# Designing a minibinder against POP5

The target is ribonuclease P/MRP protein subunit POP5 from Polyphaga.

Target sequence: MVRLKNRYIVLQIEPRDPKDSSNFTLSSDAIMQVIKDKIEQLHGDFGMASIQAGFTAKYCNEYTKIAIARARHGPHKLVSSSIPFINKIGTRNVNVRILYIGATIKKCFCFIKQYQEKAFEEVCVKLKTPEERRTVREAINNFQSALKSME

Starting binder sequence: DKKGFSKKTIERLLEQLLKKLERSGDGSKKDYVKYLETLGDIIARFFERNNPEVKDALKEIAKKLDSDDIKAIAIILLKILLDNVMLRRAQ

Computed backbone of the complex, before any changes:
């Protein structure tokens, strides 16, 4: 018998139609239901029973479309193997990407922060001068420091 | 410390600003500067103690970058802020 362990799956939902990026608000219930439906389709009653305990949403940013789903260790493989086959949420065509799978929610939050920084660096590389890059990095650092003061 | 200002209220304000930025496909530099000023105001209210370093940095962005760069930076800053507010709410 293995001590009860969880896995946390960080998901990025991407609308495939460009006009849906601003008109599509991700629902925690919607993504969780779509995952369950896909697990049922691919793995049947065995898959549904395997994830029944402990499969829940831990985070959902409706606007950036990043979510975290918790599953028990072991059954989480049914979740991760099913996610690549999701192509719709409601009437909207989407891609769902697994960005990270972690053992703790704190590691997932740390990953999301690093992911934001990577996206920011990609914008910064396109800035015309080193001064512009430094100015923007200072704004981000000051912003993150201000956020920490709320903890 | 600021009083009565909930994370949910800040989330809604940031959402409205993000939607306006994403929908402003042919917006002017003046429009994007105004969005940055609104973001600065939200930051000042949310963090209470005023962050002159943040406010000054946003002014430098508005002053030094062209409109496309301002829009891209504003969108990224809003997404970062939304994720941080949402992550803290989830705790």
């Amino acid at each position: 018998m293995v001590r009860l362990k969880n896995r946390y799956i960080v998901l990025q939902i991407e609308p495939r139609d460009p006009k849906d990026s601003s008109n599509f608000t991700l629902s925690s219930d919607a993504i969780m239901q779509v995952i369950k439906d896909k697990i049922e389709q691919l793995h049947g009653d065995f898959g549904m029973a395997s994830i029944q305990a402990g499969f829940t949403a831990k985070y959902c940013n409706e606007y950036t479309k990043i979510a975290i789903a918790r599953a028990r260790h072991g059954p989480h493989k049914l979740v991760s193997s099913s996610i690549p086959f999701i192509n719709k949420i409601g009437t909207r065509n989407v891609n769902v990407r697994i960005l990270y799978i972690g053992a703790t929610i704190k590691k997932c939050f740390c990953f999301i922060k690093q992911y934001q920084e990577k996206a920011f660096e990609e914008v910064c590389v396109k800035l015309k001068t080193p001064e512009e890059r430094r100015t923007v990095r200072e704004a981000i650092n000051n912003f993150q420091s201000a956020l920490k003061s709320m903890e | 410390d600021k009083k009565g200002f909930s994370k949910k209220t800040i989330e809604r304000l940031l959402e409205q600003l993000l939607k306006k930025l994403e929908r402003s496909g042919d917006g002017s530099k003046k429009d994007y500067v105004k969005y940055l000023e609104t973001l600065g105001d939200i930051i000042a209210r949310f963090f209470e103690r005023n962050n002159p370093e943040v406010k000054d940095a946003l002014k430098e962005i508005a002053k030094k970058l062209d409109s496309d760069d301002i829009k891209a930076i504003a969108i990224i800053l809003l997404k970062i802020l939304l994720d941080n507010v949402m992550l803290r709410r989830a705790q």

All structures and binding outcomes here come from computation, and none from experiment.

1. What happens when the binder takes I73→Y and N84→Y, both in helix 4? Prediction: the pair is expected to reduce affinity. Neither the start nor this variant can be placed reliably on the target, so contacts cannot explain why. The start remains the running best.

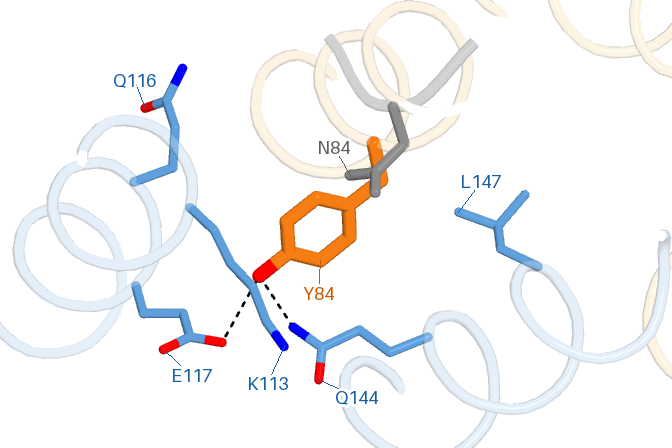
Binder edit N84→Y near target K113, Q116 and Q144, with the old side chain gray, the new one orange and target residues blue. Here and below, any dashes link polar atoms that lie close in one sampled model; the discussion ignores those that don't recur across predictions.

2. How do A72→K and D83→Q, also in helix 4, fare? Prediction: the variant is predicted to bind worse and is dropped. The edits add a positive charge and remove a negative one, but there is still no dependable complex to interpret.

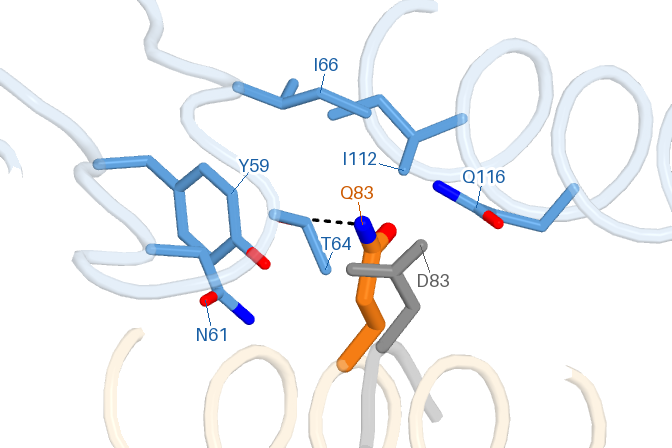
D83→Q with target Y59, N61, T64 and Q116.

3. What does D83→E do alone? Prediction: it is expected to enhance affinity, giving a new running best. The binder now has a defined position, with E83 hydrogen-bonding to target Y59, N61, T64 and Q116 and resting against target I112. Glutamate keeps aspartate's charge but is one methylene longer, which probably brings the carboxylate within reach of these hydrogen-bond donors.

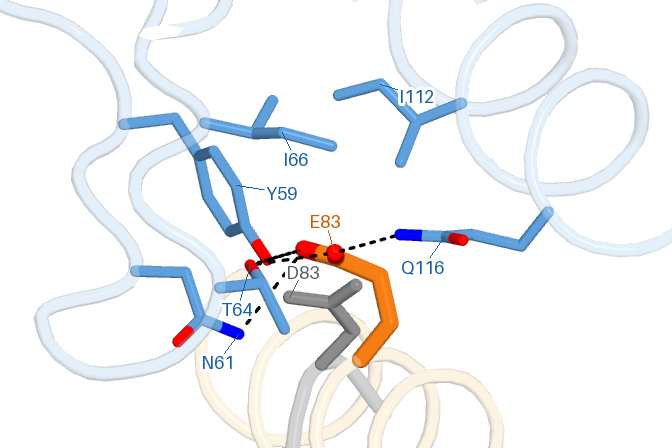
D83→E with target Y59, N61, T64 and Q116.

4. What follows from L58→F in helix 3 with E83→Q? Prediction: a large predicted loss, so neither edit stays. L58 only grazes target V136, whereas E83 has four hydrogen-bond partners, and the variant has no reliable placement. Trading the carboxylate for a neutral amide is a plausible cause, though the bulkier F58 may contribute.

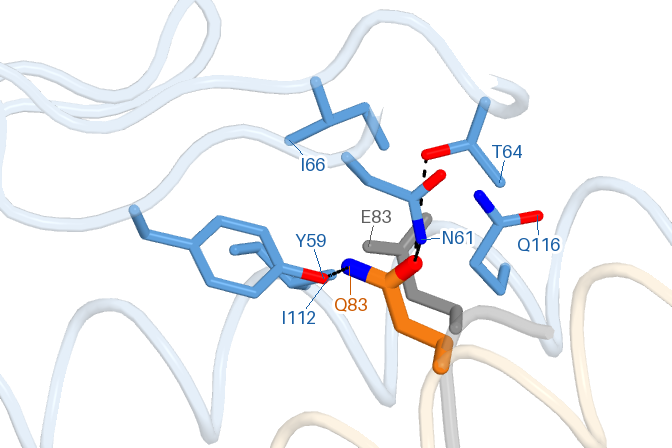
E83→Q with target Y59, N61, T64 and Q116.

5. What about E22→Q in helix 1 and F47→M in helix 2? Prediction: together they are predicted to strengthen binding, and both are kept. Binder position 22 goes from brushing target S21 to lying against S21 and S22. At position 47, the flexible methionine meets target N142 and A146, where the ring met A146, L147 and M150. Either change could account for the result.

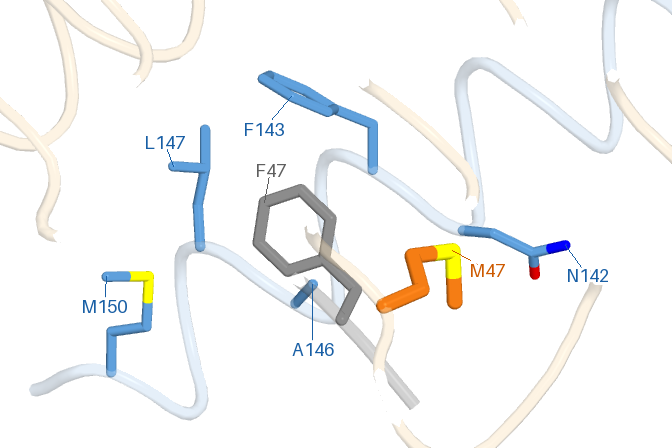
F47→M with target N142, A146, L147 and M150.

6. How does the design respond to V54→E in helix 3? Prediction: it is expected to be a much weaker binder, so V54 stays. Valine makes only light contact with target A139, yet glutamate leaves no trustworthy docked structure. That small contact explains little; the charge may be poorly tolerated in a nonpolar spot, or may disturb the binder's own fold.

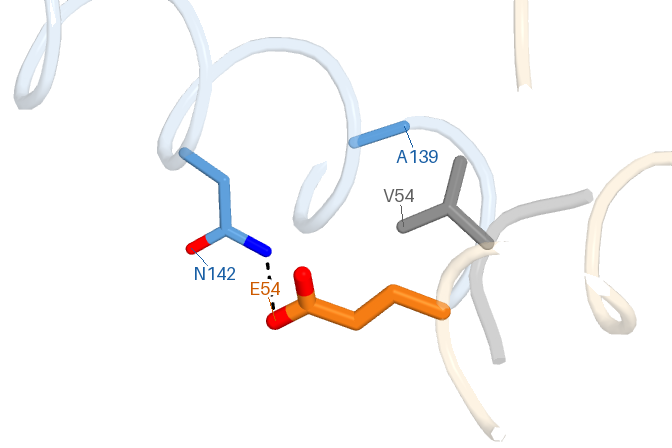
V54→E with target A139 and N142.

7. What comes of F5→M in the opening loop, M47→F in helix 2, and K79→L and I80→Y in helix 4? Prediction: the set is predicted to weaken binding greatly and is discarded. In the running best, K79 leans on target T64, and I80 sits against target Q116, F120 and I140. The variant's placement is uncertain, and the four effects cannot be separated.

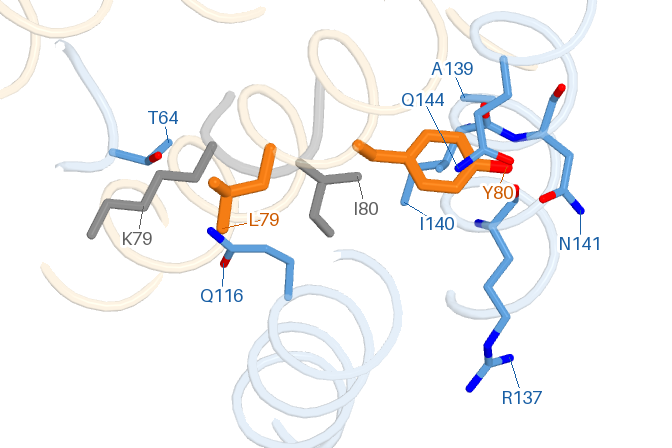
I80→Y and K79→L, overlaid on the earlier design's pose, with target T64, Q116 and I140.

8. How do I80→Y and E83→Q fare together? Prediction: they are expected to reduce affinity sharply, and the running best stands. I80 and E83 lie about one helical turn apart and both contact target Q116. Altering a nonpolar contact and the neighbouring hydrogen bonds at once may be why no clear binding position remains.

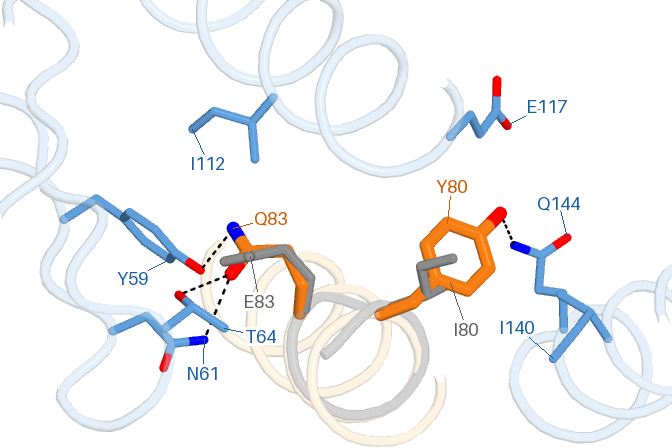
E83→Q and I80→Y with target Y59, N61, T64 and I140.

9. What is the effect of K64→N in helix 3 with L87→K in helix 4? Prediction: the variant is predicted to bind far worse and is set aside. K64 forms a salt bridge with target E132, while L87 nestles among target Y59, F109, I112 and K113. The variant cannot be placed with confidence. Lysine probably suits that largely nonpolar patch poorly, but losing the salt bridge could also matter.

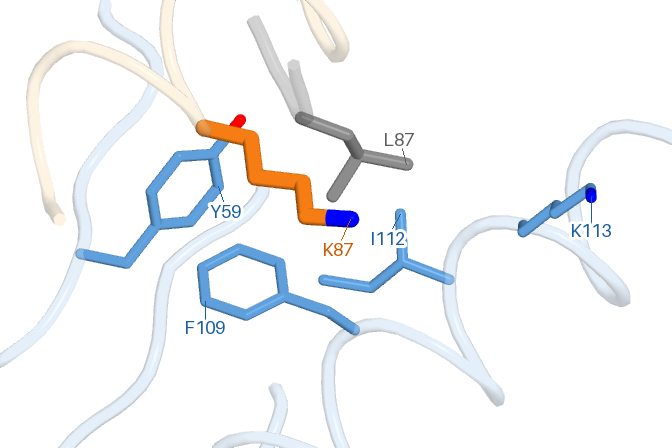
L87→K with target Y59, F109, I112 and K113.

10. What if helix 4 takes I80→V and E83→R? Prediction: a large predicted loss, and neither is kept. Valine offers less surface to target F120 and I140, and arginine puts a long, positive hydrogen-bond donor where glutamate acts as an acceptor. Both are possible reasons, with no reliable complex to distinguish them.

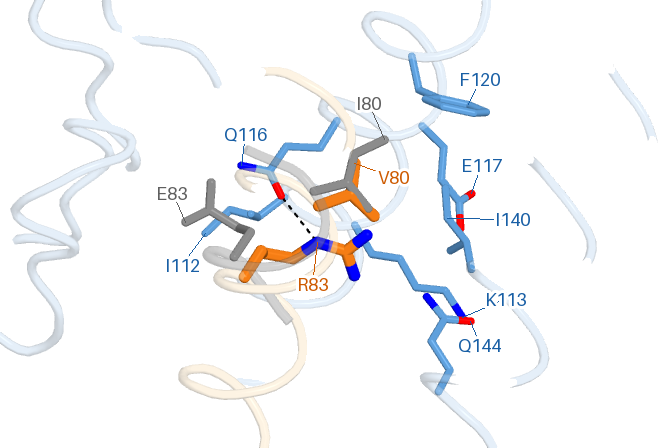
E83→R and I80→V with target I112, Q116, F120 and I140.

11. Where does V54→L in helix 3 lead when joined by L77→Y, R88→K and A90→D in helix 4? Prediction: the variant is expected to be a far weaker binder and is dropped. Beforehand, L77 touches target I140, and A90 touches target Y59 and F109; afterwards, the placement is unresolved. Adding polar groups at these nonpolar contacts may be costly, though no edit is tested alone.

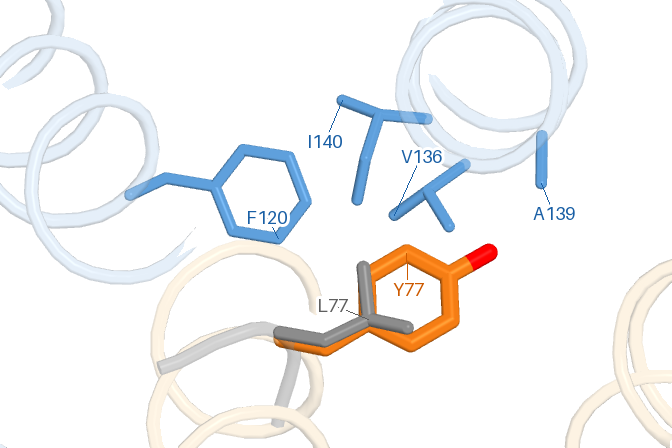
L77→Y with target F120, V136, A139 and I140.

12. What do L87→M and R88→D in helix 4 bring? Prediction: a predicted gain, and both enter the running best. Methionine retains leucine's target partners Y59, F109, I112 and K113. Position 88 gives up its contacts with target L147 and K148, while binder E83 gains one with target I66. Methionine may fit more comfortably, or removing a positive charge near target K148 may help.

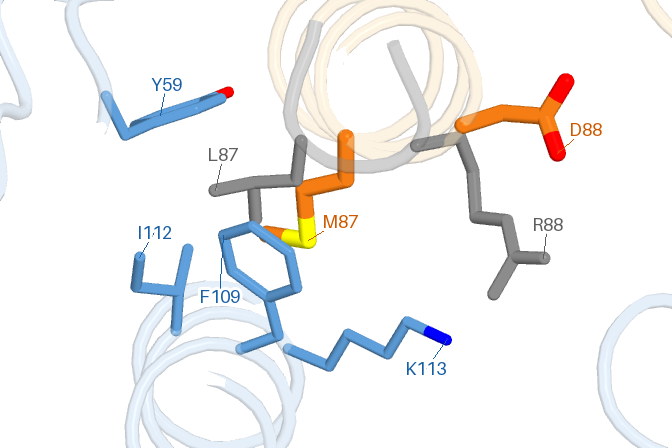
L87→M and R88→D with target Y59, F109, I112 and K113, the old binder overlaid on the new pose.

13. How does K7→F in helix 1 combine with I80→Y? Prediction: the pair is predicted to weaken binding substantially and is not kept. F7 reaches target L147 and E151, where K7 has no consistent partner. Y80 hydrogen-bonds to target E117 and Q144 but loses isoleucine's contact with target F120. That nonpolar contact may be worth more than the added ones.

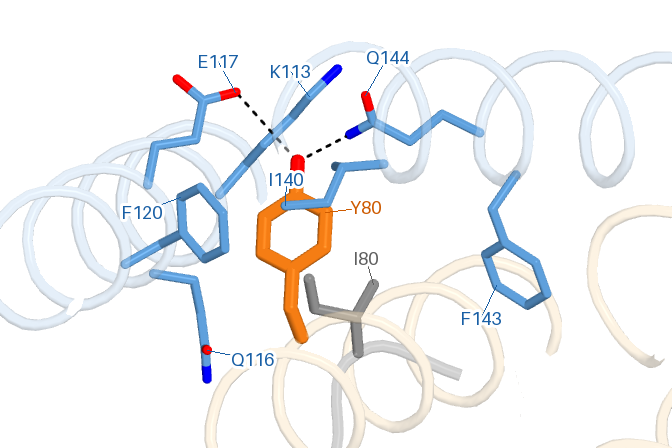
I80→Y with target Q116, E117, F120 and Q144.

14. What results from E15→K, F46→M, A57→S and A72→E, in helices 1 to 4 respectively? Prediction: the set is expected to enhance affinity, and all four carry forward. K15 trades a hydrogen bond to target Y63 for a salt bridge with target E62, while still touching Y63. E72 meets target V123 more fully than alanine does and forms a salt bridge with target K126. Position 46 shifts from target M150 to F143, A146 and L147, and S57 just grazes target T135. Complementary charges and broader packing may both contribute.

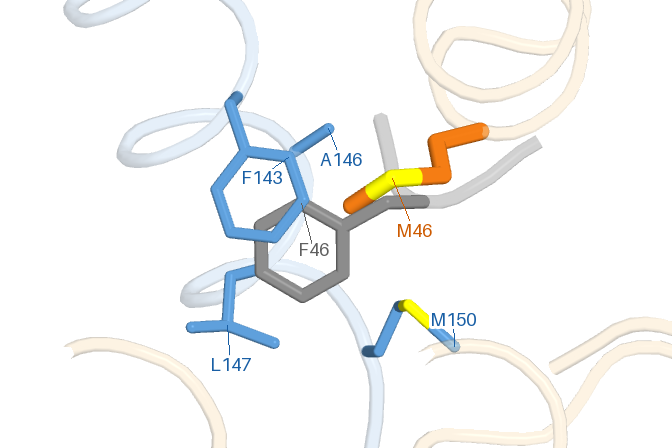
F46→M with target F143, A146, L147 and M150, the old binder overlaid on the new pose.

15. What happens with the loop edits G4→H and S24→A, plus K15→E and D88→M? Prediction: this variant is predicted to bind worse, leaving the running best unchanged. Neither new loop residue holds a target contact, and M88 adds target K148 to the L147 contact that D88 now makes. E15 loses the salt bridge to target E62, and binder E11 comes close to that same acid, suggesting charge repulsion.

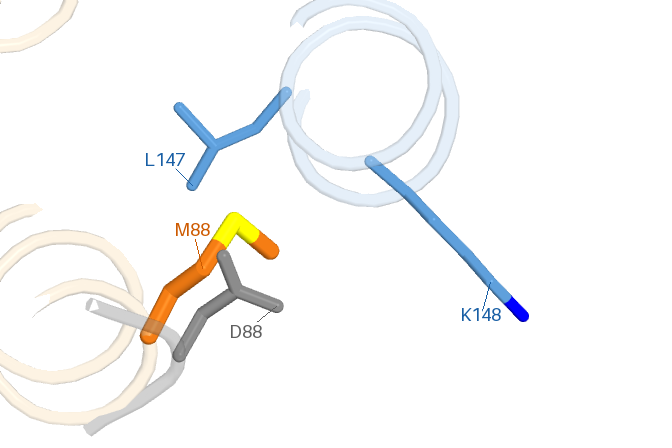
D88→M with target L147 and K148.

16. How do M47→F and I80→Y fare as a pair? Prediction: a predicted loss, so both are left behind. F47 keeps target N142 and adds A146. Y80 hydrogen-bonds to target Q144 but again loses target F120, which binder L77 picks up while leaving target V136. Tyrosine may be too bulky to preserve the original packing, although it is never tried alone.

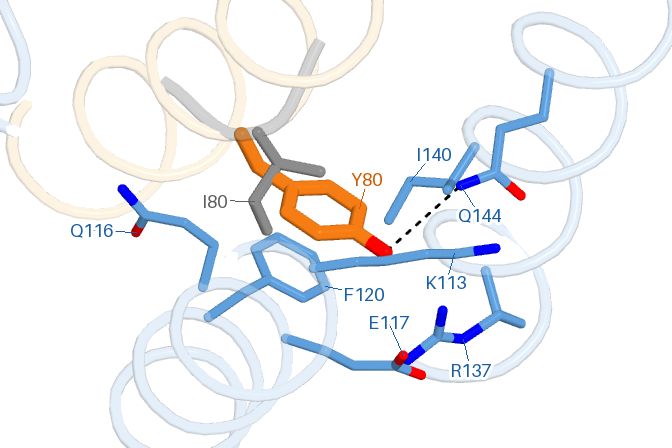
I80→Y with target Q116, F120, I140 and Q144.

17. What about D1→R at the binder's amino terminus, with K7→Y, K64→N and E83→K? Prediction: they are expected to reduce affinity greatly, and none is kept. The binder docks differently, with N64 hydrogen-bonding to the backbone of target I101. Y7 lacks the contacts K7 now makes with target L147 and M150. K83 merely brushes target L42, so the charge reversal plausibly undoes glutamate's hydrogen-bond network.

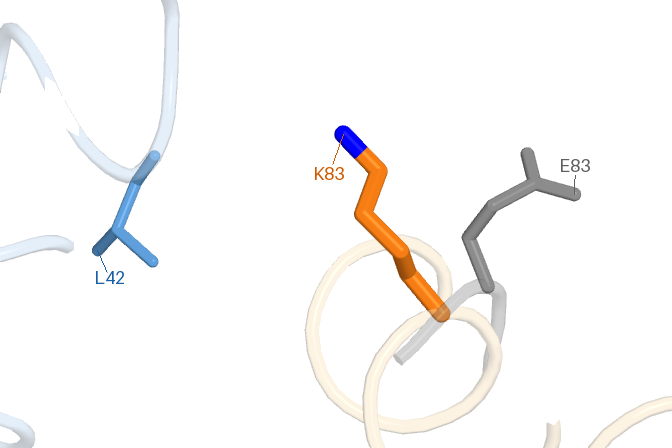
E83→K with target L42, the old binder overlaid on the new pose.

18. What follows from L18→R in helix 1 with L81→Y, N84→D and M87→K in helix 4? Prediction: the variant is expected to be a much weaker binder and is rejected. In the running best, L18 rests on target Y63, L81 on target I140 and F143, and M87 on the patch around target F109. Making all three more polar may explain why the variant has no dependable placement.

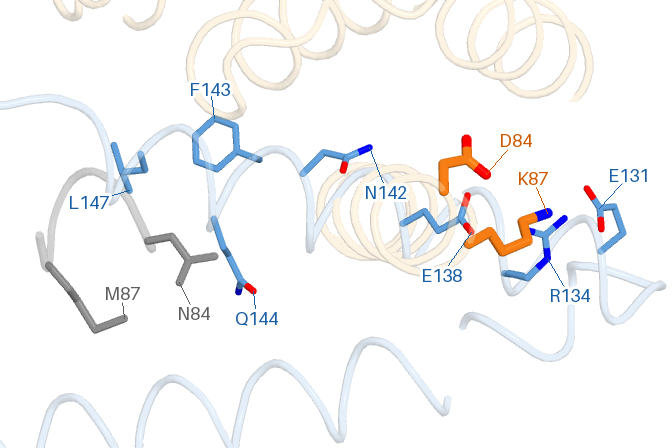
M87→K and N84→D, overlaid on the earlier design's pose, with target F143, Q144 and L147.

The best design overall is variant 14, which is predicted to bind far better than the start. It carries E15→K, E22→Q, F46→M, F47→M, A57→S, A72→E, D83→E, L87→M and R88→D.

Final binder sequence: DKKGFSKKTIERLLKQLLKKLQRSGDGSKKDYVKYLETLGDIIARMMERNNPEVKDSLKEIAKKLDSDDIKEIAIILLKILLENVMMDRAQ

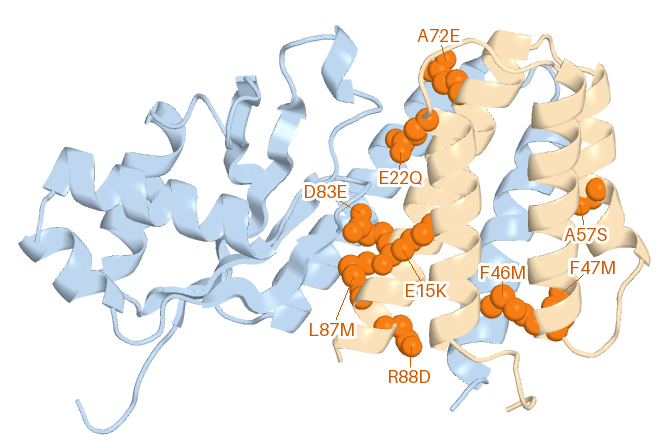
The final complex, with the target pale blue, the binder pale orange and side chains that differ from the start as orange spheres.

The predictions favor an interface built around binder helix 4. The clearest preference, and the only gain traced to a single edit, is glutamate at 83, reaching target Y59, N61, T64 and Q116. Nonpolar side chains flank it: I76 and I80 against target F120, L77 and L81 against target I140, and M87 against target Y59, F109 and I112. From helices 1 and 2, binder I10, L14, I43 and M46 cover target F143. With support only from combined edits, the predictions also favor lysine at 15 opposite target E62 and glutamate at 72 opposite target K126.

They disfavor aspartate at binder position 83 and glutamate at 54. Less certainly, because other edits accompany them, they argue against glutamine or a positive charge at 83, tyrosine or valine at 80, and lysine at 87.